# A nanobody against a RelE/ParE family toxin

The target is a type II toxin-antitoxin system RelE/ParE family toxin from Streptomycetaceae: MRYGVVVEELAVEVMAELPSDQARKEVLALIESVRMDPRAWPDVRDPGAWEEIREAFGRRCWIQYMPHAGAIEVREIGWAG

The starting nanobody is: DVQLVESGGGLVNPGGSLRLSCAASGRTFSDNMKGWFRQAPGKEREFVVAILRSGGTFDAVSLEGRFTISRDNAKNTVYLQINSLRPEDTAVYYCASYNRGRALNPGSTSSWAYWGQGTLVTVSS

Predicted structure:
């Protein structure tokens, strides 16, 4: 368990705006699963883009993140309700 | 620089099924989450279902799983399968492409940058 987690400021704001503690727990669990295996999810970068961006999802949530050496950077958090 | 065109609407009997199509052109299909909304007469446009670029799907919980989204990247097309149709499913159905950025509340129409013109589904009562 050596991978750190960095959450971009806009994604931090989304985390704070989630509608319940249950939603927050589901997002945190998804982040943890990504941290354990950062390259398990598809690369979804735009065609021609330089930076690897991957997308993971759970039952009602998703994240987009960039894997780095020793960390993941969470760029986007979504919640479907 | 993106167009979405829905098709497949029509008149159907209650209990029937229908498959709607949304043909995308430009960069929208390959870049963004896609979704379906609907608007019944006198009501606000409401979220039905979405599909992520990664293939994950989310539906509106109130619709009880009767609506299934899928995509065919080779044809740049997104589909909506509607099963067990009811008169209250009568609506104009819209395809939409999500705007990258804040992904809170995909049920909000303001989160979606591009919209088709809609296709009418009528379920006889």
């Amino acid at each position: 368990m050596r991978y750190g987690v960095v959450v971009e400021e806009l994604a931090v704001e989304v985390m704070a705006e989630l509608p319940s503690d249950q939603a927050r727990k589901e997002v945190l669990a998804l982040i943890e699963s990504v941290r354990m295996d950062p390259r398990a999810w598809p690369d979804v970068r735009d065609p021609g883009a330089w930076e690897e961006i991957r997308e993971a999802f759970g039952r009602r949530c998703w994240i987009q993140y960039m894997p780095h050496a020793g960390a993941i950077e969470v760029r986007e958090i979504g919640w479907a309700g | 620089d993106v167009q979405l065109v829905e098709s497949g609407g029509g008149l159907v009997n209650p209990g029937g099924s229908l498959r709607l199509s949304c043909a995308a052109s430009g960069r929208t299909f390959s870049d963004n989450m896609k979704g379906w909304f609907r608007q019944a007469p006198g009501k606000e446009r409401e979220f039905v279902v979405a599909i992520l670029r990664s293939g994950g799907t989310f539906d509106a919980v109130s619709l009880e799983g009767r609506f299934t989204i899928s995509r065919d990247n080779a044809k740049n097309t997104v589909y909506l399968q509607i099963n067990s149709l009811r008169p209250e499913d009568t609506a104009v159905y819209y395809c939409a492409s999500y705007n990258r950025g804040r992904a809170l509340n995909p049920g909000s129409t303001s989160s979606w940058a591009y919209w088709g013109q809609g296709t009418l589904v009528t379920v006889s009562s």

Residues are numbered sequentially along each chain, without an antibody numbering scheme. All structures and outcomes here are computed, and none has been tested experimentally.

The site spans the target's strand residues Glu55, Phe57 and Trp62, neighbouring loops, and a helix bearing Val14 and Glu17. The nanobody's CDR2 lies along the strands and reaches the target's Asp46 and Arg60, while CDR3 extends to the helix. Each variant makes swaps in the best nanobody so far, the parent sequence, and is compared with it.

## The patch around the target's Phe57 and Trp62

What does L52V + L104K do? It ranks far worse. In the parent, Leu52 rests against the target's Glu55, Phe57 and Trp62, and Leu104 against its Val14. Valine shortens one hydrophobic side chain and lysine puts a charge on the other, but the variant cannot be placed reliably, so the cause stays open.

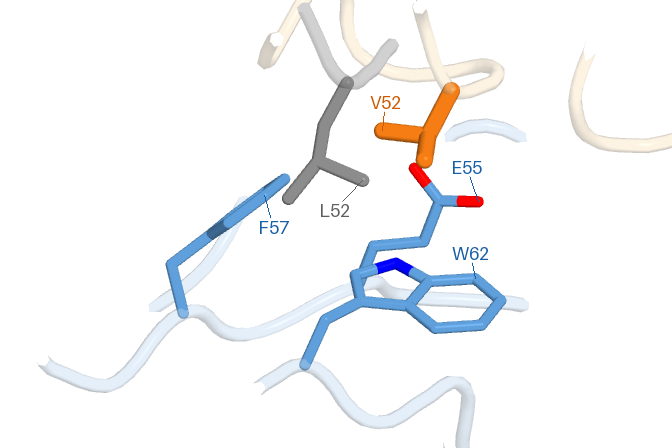
L52V near the target's Glu55, Phe57 and Trp62, with the old side chain gray, the new one orange and target residues blue. Only one of the repeated predictions is pictured each time, with dashes for its possible hydrogen bonds; a bond that most other predictions lack is treated as absent in the text.

How does L52A + S54A fare? Predicted affinity is much lower, and no dependable complex emerges. The parent's Ser54 hydrogen-bonds to the target's Glu55 through both backbone and side chain. Alanine lacks the hydroxyl, a plausible cost, though position 52 shrinks too.

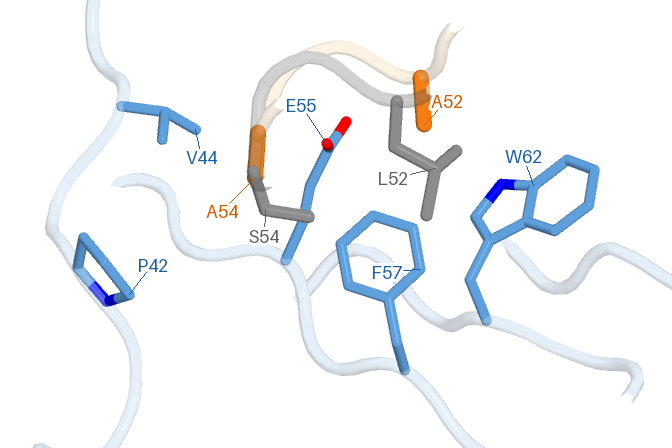
S54A and L52A beside the target's Glu55, Phe57 and Trp62.

What follows from F58I + L104Y? Computed binding goes down sharply. Ile58 keeps the target's Arg60, Cys61 and Trp62 but misses Arg59 and Ala80, which the ring reached, and the nanobody's Asp59 loses its bonds to Arg60. Tyr104 stays on the target's Val14 and adds a backbone bond to Trp79, apparently too little to compensate.

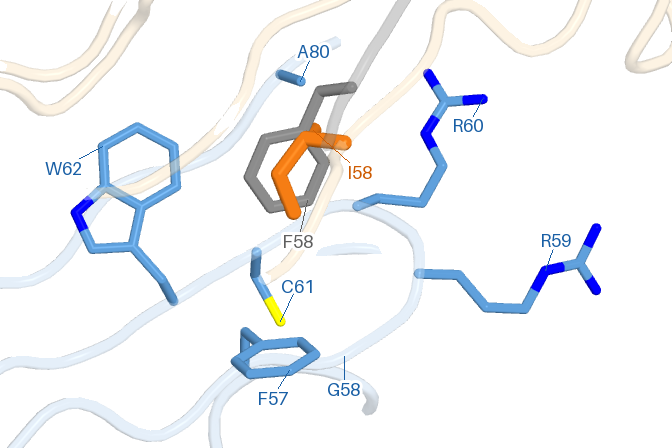
F58I among the target's Arg59, Arg60, Cys61, Trp62 and Ala80.

And L52H + S54L? This pair is predicted to be very harmful. It puts a polar ring against the target's Phe57 and Trp62, and a hydrocarbon where serine bonded to Glu55. Either might fit badly, but the binding geometry is too uncertain to tell.

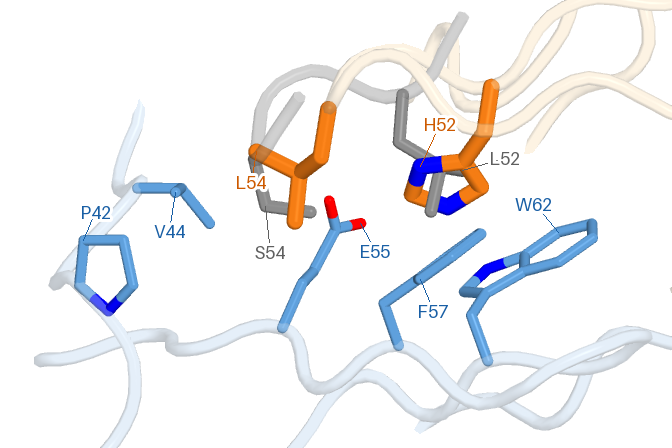
L52H and S54L near the target's Glu55, Phe57 and Trp62.

Where does F58N + P106L land? It ranks far below the parent, with no trustworthy placement. Both original residues lie against the target's Trp62 and Ala80, and a small polar asparagine would probably cover that surface poorly.

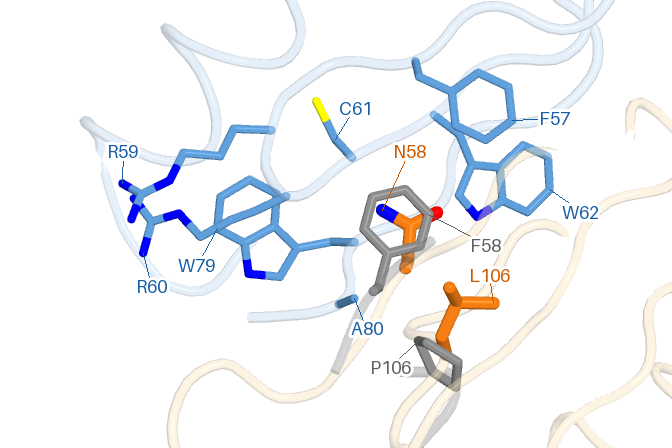
F58N and P106L around the target's Trp62 and Ala80.

What about L52A + P106F? It is predicted to bind better and becomes the parent sequence. Ala52 keeps only the target's Phe57. Phe106 leaves Trp62 to lie along Gly78, Trp79 and Ala80, and forms a backbone hydrogen bond with Trp79, perhaps because it has the amide hydrogen proline lacks. The nanobody's Asn32 also gains the target's Trp62 and Gln64. Neither swap can be credited alone, but alanine is evidently acceptable at 52, which casts suspicion on S54A earlier.

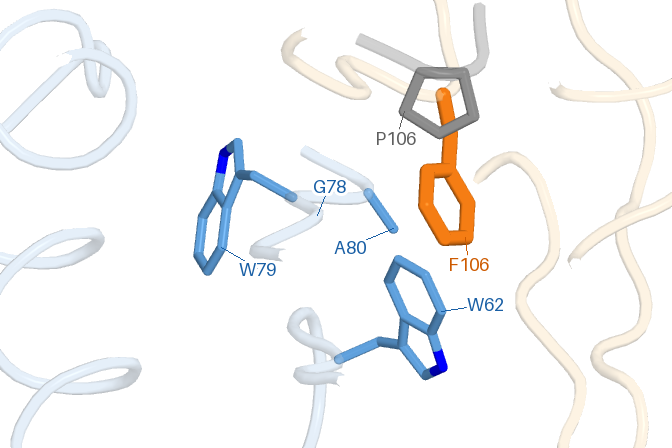
P106F with the target's Trp62, Gly78, Trp79 and Ala80.

## The target's helix and the stretch from Glu76 to Trp79

How does G56R + L104P compare? Predicted affinity is lower. In the new parent, Leu104 lies on the target's Trp62 and Gly78, with a backbone bond to Trp79. Proline keeps that bond but faces the helix at Val14, Glu17 and Leu18. Arg56 adds contacts with the target's Phe57 and Gly58, yet the nanobody's Asp59 loses its salt bridge and Ser54 its packing on Glu55, suggesting a disturbed CDR2.

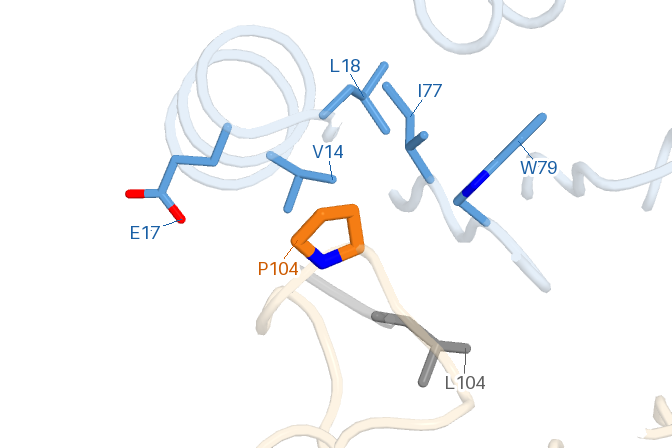
L104P near the target's Val14, Glu17, Leu18 and Trp79, with the old binder laid onto the new pose.

What is the effect of F29L + L104W? The pair is predicted to be harmless, ranking about level, and the parent stays. Phe29 only grazed the target's Asp46, and leucine makes no lasting contact. Trp104 meets the helix at Val14, Glu17 and Leu18 and keeps the Trp79 bond, so there seems to be room for a large uncharged group.

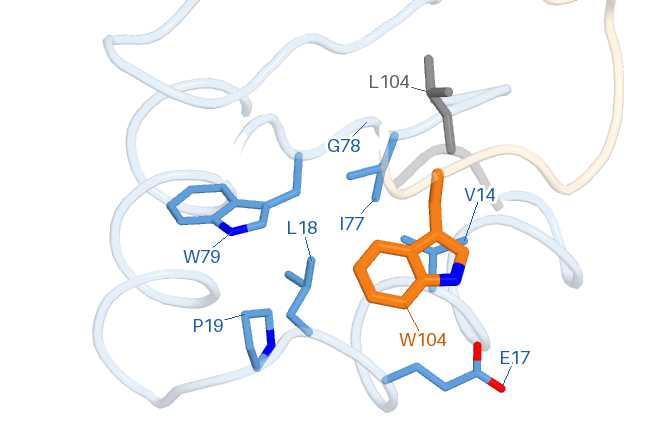
L104W beside the target's Val14, Glu17, Leu18 and Trp79.

What happens with M33P + R102L? It ranks much worse. Pro33 still touches the target's Trp62, and Arg102 had only brushed Leu10. However, the nanobody's Asn32 loses Trp62 and Gln64, and its Asp31 approaches the like-charged Asp46. Proline may be distorting CDR1.

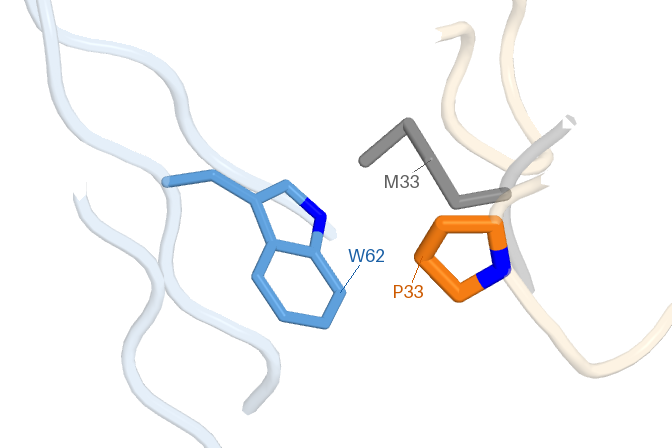
M33P against the target's Trp62.

How does S54K + Y98H turn out? Computed binding falls steeply. Lys54 touches the target's Val44 but gives up serine's hold on Pro42 and Glu55, so an opposite charge seems no substitute for a short, well-placed hydroxyl. His98 keeps tyrosine's hydrogen bond to the target's Glu76 while losing its packing there and on Trp62.

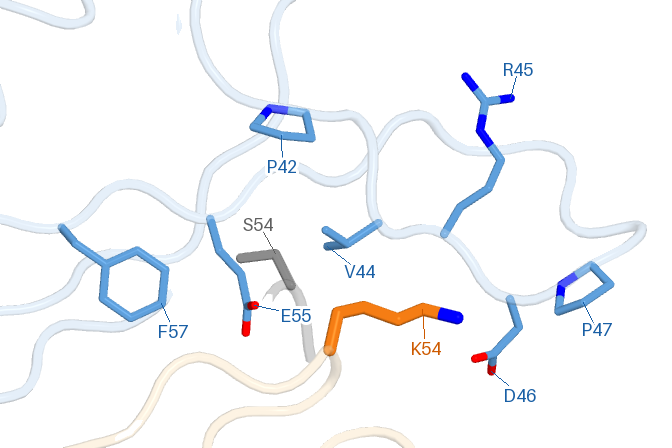
S54K near the target's Pro42, Val44 and Glu55.

And G101D + L104R? It is predicted to bind far worse. Arg104 gains a salt bridge to the target's Glu17 but loses leucine's packing and the Trp79 bond. Gly101's backbone bond to the target's Glu76 also vanishes, possibly because aspartate is repelled or cannot adopt glycine's conformation.

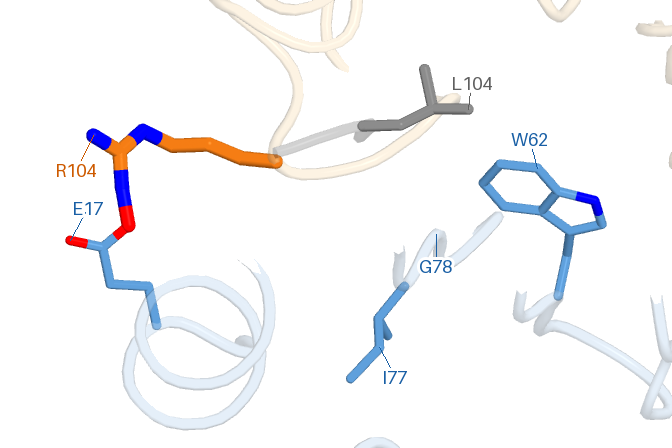
L104R with the target's Glu17, Trp62 and Gly78.

## The target's loops and charged rim

What comes of M33F + F58V? Predicted affinity is much lower. Phe33 adds the target's Phe57 to its Trp62 contact, but Val58 retains only Ala80 from the broad patch phenylalanine covered. The nanobody's Arg53 also leaves the target's Val44. Lost coverage at 58 is a likely contributor.

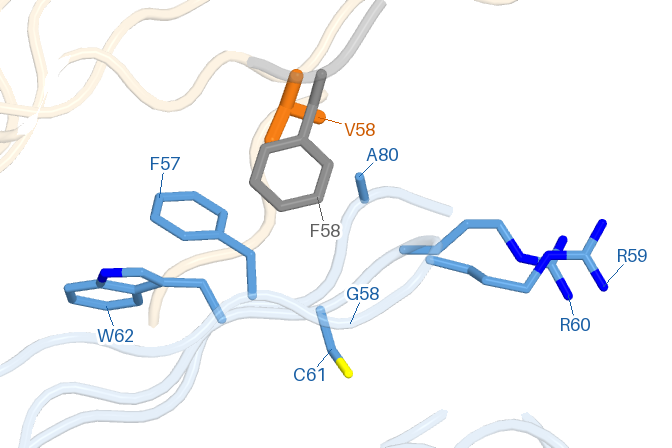
F58V near the target's Phe57, Arg60, Cys61, Trp62 and Ala80.

How does M33I + R53I rank? It ranks worse. Ile53 still touches the target's Val44 and bonds to Glu55 through its backbone, but cannot reproduce arginine's salt bridge to Asp46 or hydrogen bond to Val44. Ile33 stays on Trp62, while the neighbouring Asn32 loses its contacts. Either loss could matter.

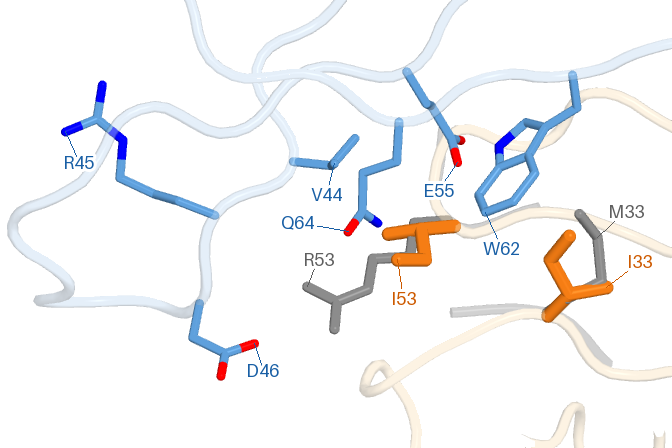
R53I and M33I with the target's Val44, Asp46, Glu55 and Trp62.

What does D59N + R100T change? Computed binding is about the same, and the parent is kept. Asn59 preserves the backbone bond to the target's Arg60 without the salt bridge. Thr100 hydrogen-bonds to Glu76, which arginine only skimmed. The salt bridge may be dispensable, or the effects may cancel.

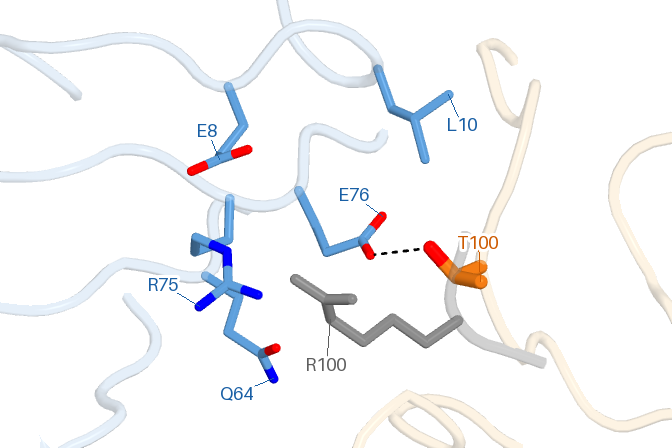
R100T near the target's Gln64, Arg75 and Glu76.

Where does F29T + G56E fall? It is predicted to be very harmful. Thr29 loses only a glancing contact with the target's Asp46. Glu56 settles on Phe57, and the nanobody's Ser54 shifts its packing from Glu55 to Phe57. These modest changes do not explain so large a drop, though the loop may need glycine's flexibility.

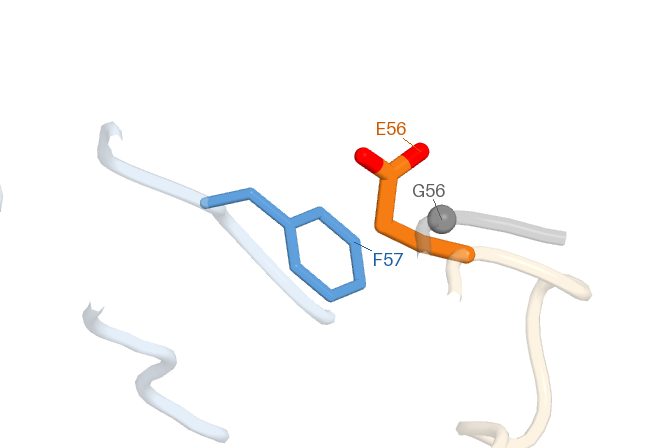
G56E beside the target's Phe57.

What about F58H + R100H? It ranks far worse. His58 keeps most of phenylalanine's neighbours and hydrogen-bonds to the target's backbone at Arg59 and Cys61, but loses Trp62. His100 drops arginine's already faint contacts. Polar bonds may be poor compensation for packing on tryptophan.

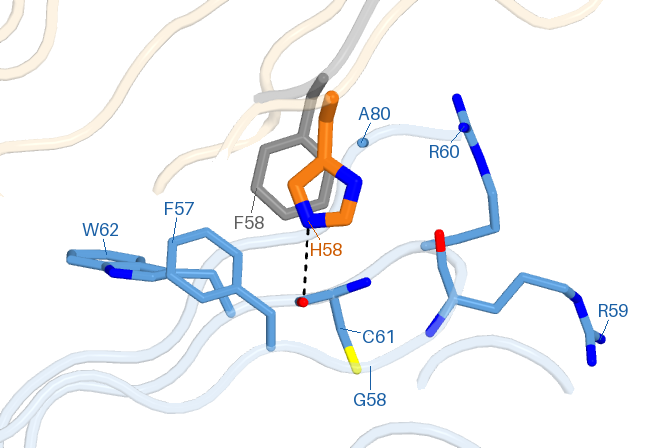
F58H among the target's Phe57, Arg59, Arg60, Cys61, Trp62 and Ala80.

## Nanobody position 104 and the target's helix

What results from R53T + L104R? Computed binding goes down a long way. Arg104 leaves the target's Trp62 and Gly78 to form salt bridges with Glu13 and Glu17, touching Val14 and keeping the Trp79 bond. Thr53, though, loses Val44 and Asp46 and scarcely reaches Glu55. The new charge pairs apparently cannot offset this.

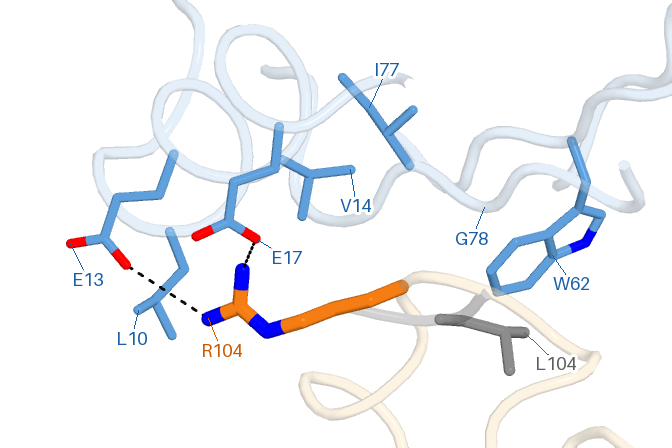
L104R near the target's Glu13, Val14 and Glu17.

How does Y98R + L104P fare? It is predicted to bind better and is carried forward. Arg98 trades tyrosine's contacts with the target's Trp62 and Glu76 for a hydrogen bond to the Ile77 backbone. Pro104 again moves to Val14, Glu17 and Leu18 and keeps the Trp79 bond, while the nanobody's Asn32 loses its bond to Gln64. Proline made the same contacts alongside G56R and ranked worse, so the accompanying swap matters, although neither swap here is tested alone.

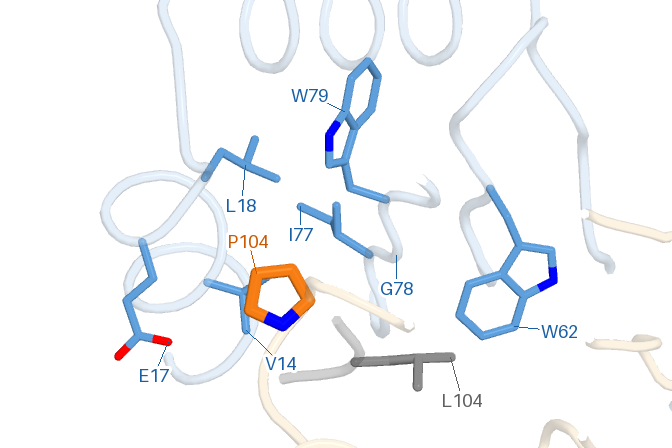
L104P with the target's Val14, Glu17, Leu18 and Trp79.

## What the target wants

The best design carries L52A + Y98R + L104P + P106F and ranks better than the start, with a confidently modelled interface: DVQLVESGGGLVNPGGSLRLSCAASGRTFSDNMKGWFRQAPGKEREFVVAIARSGGTFDAVSLEGRFTISRDNAKNTVYLQINSLRPEDTAVYYCASRNRGRAPNFGSTSSWAYWGQGTLVTVSS

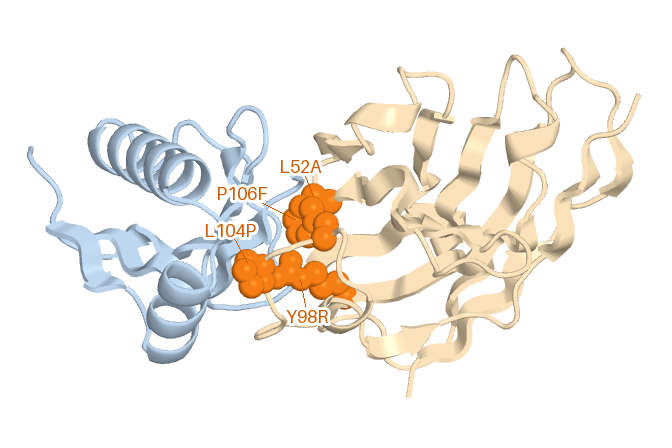
The whole final complex, with the target pale blue, the nanobody pale orange and the side chains that differ from the start as orange spheres.

Because the swaps come in pairs, preferences at single positions are inferences. In CDR2, the predictions favor arginine at 53 for the target's Val44 and Asp46, a small hydroxyl at 54 for Glu55, glycine at 56, and phenylalanine at 58 over the patch around Trp62. Every variant replacing any of these ranks lower. Alanine suffices at 52, and in CDR1 they favor keeping Asn32 and Met33 against the target's Trp62.

In CDR3, the predictions favor backbone bonds from positions 104 and 106 to the target's Trp79, with proline against the helix and phenylalanine along Gly78 to Ala80. Arg98 bonds to the target's Ile77 and Gly101 to Glu76, while Arg100 pairs with Glu8 and Glu76 in the final model.

The predictions argue against smaller or polar residues at 58, proline at 33, aspartate at 101, and lysine or arginine at 104. Above all, they favor preserving the CDR2 contacts over adding new salt bridges elsewhere.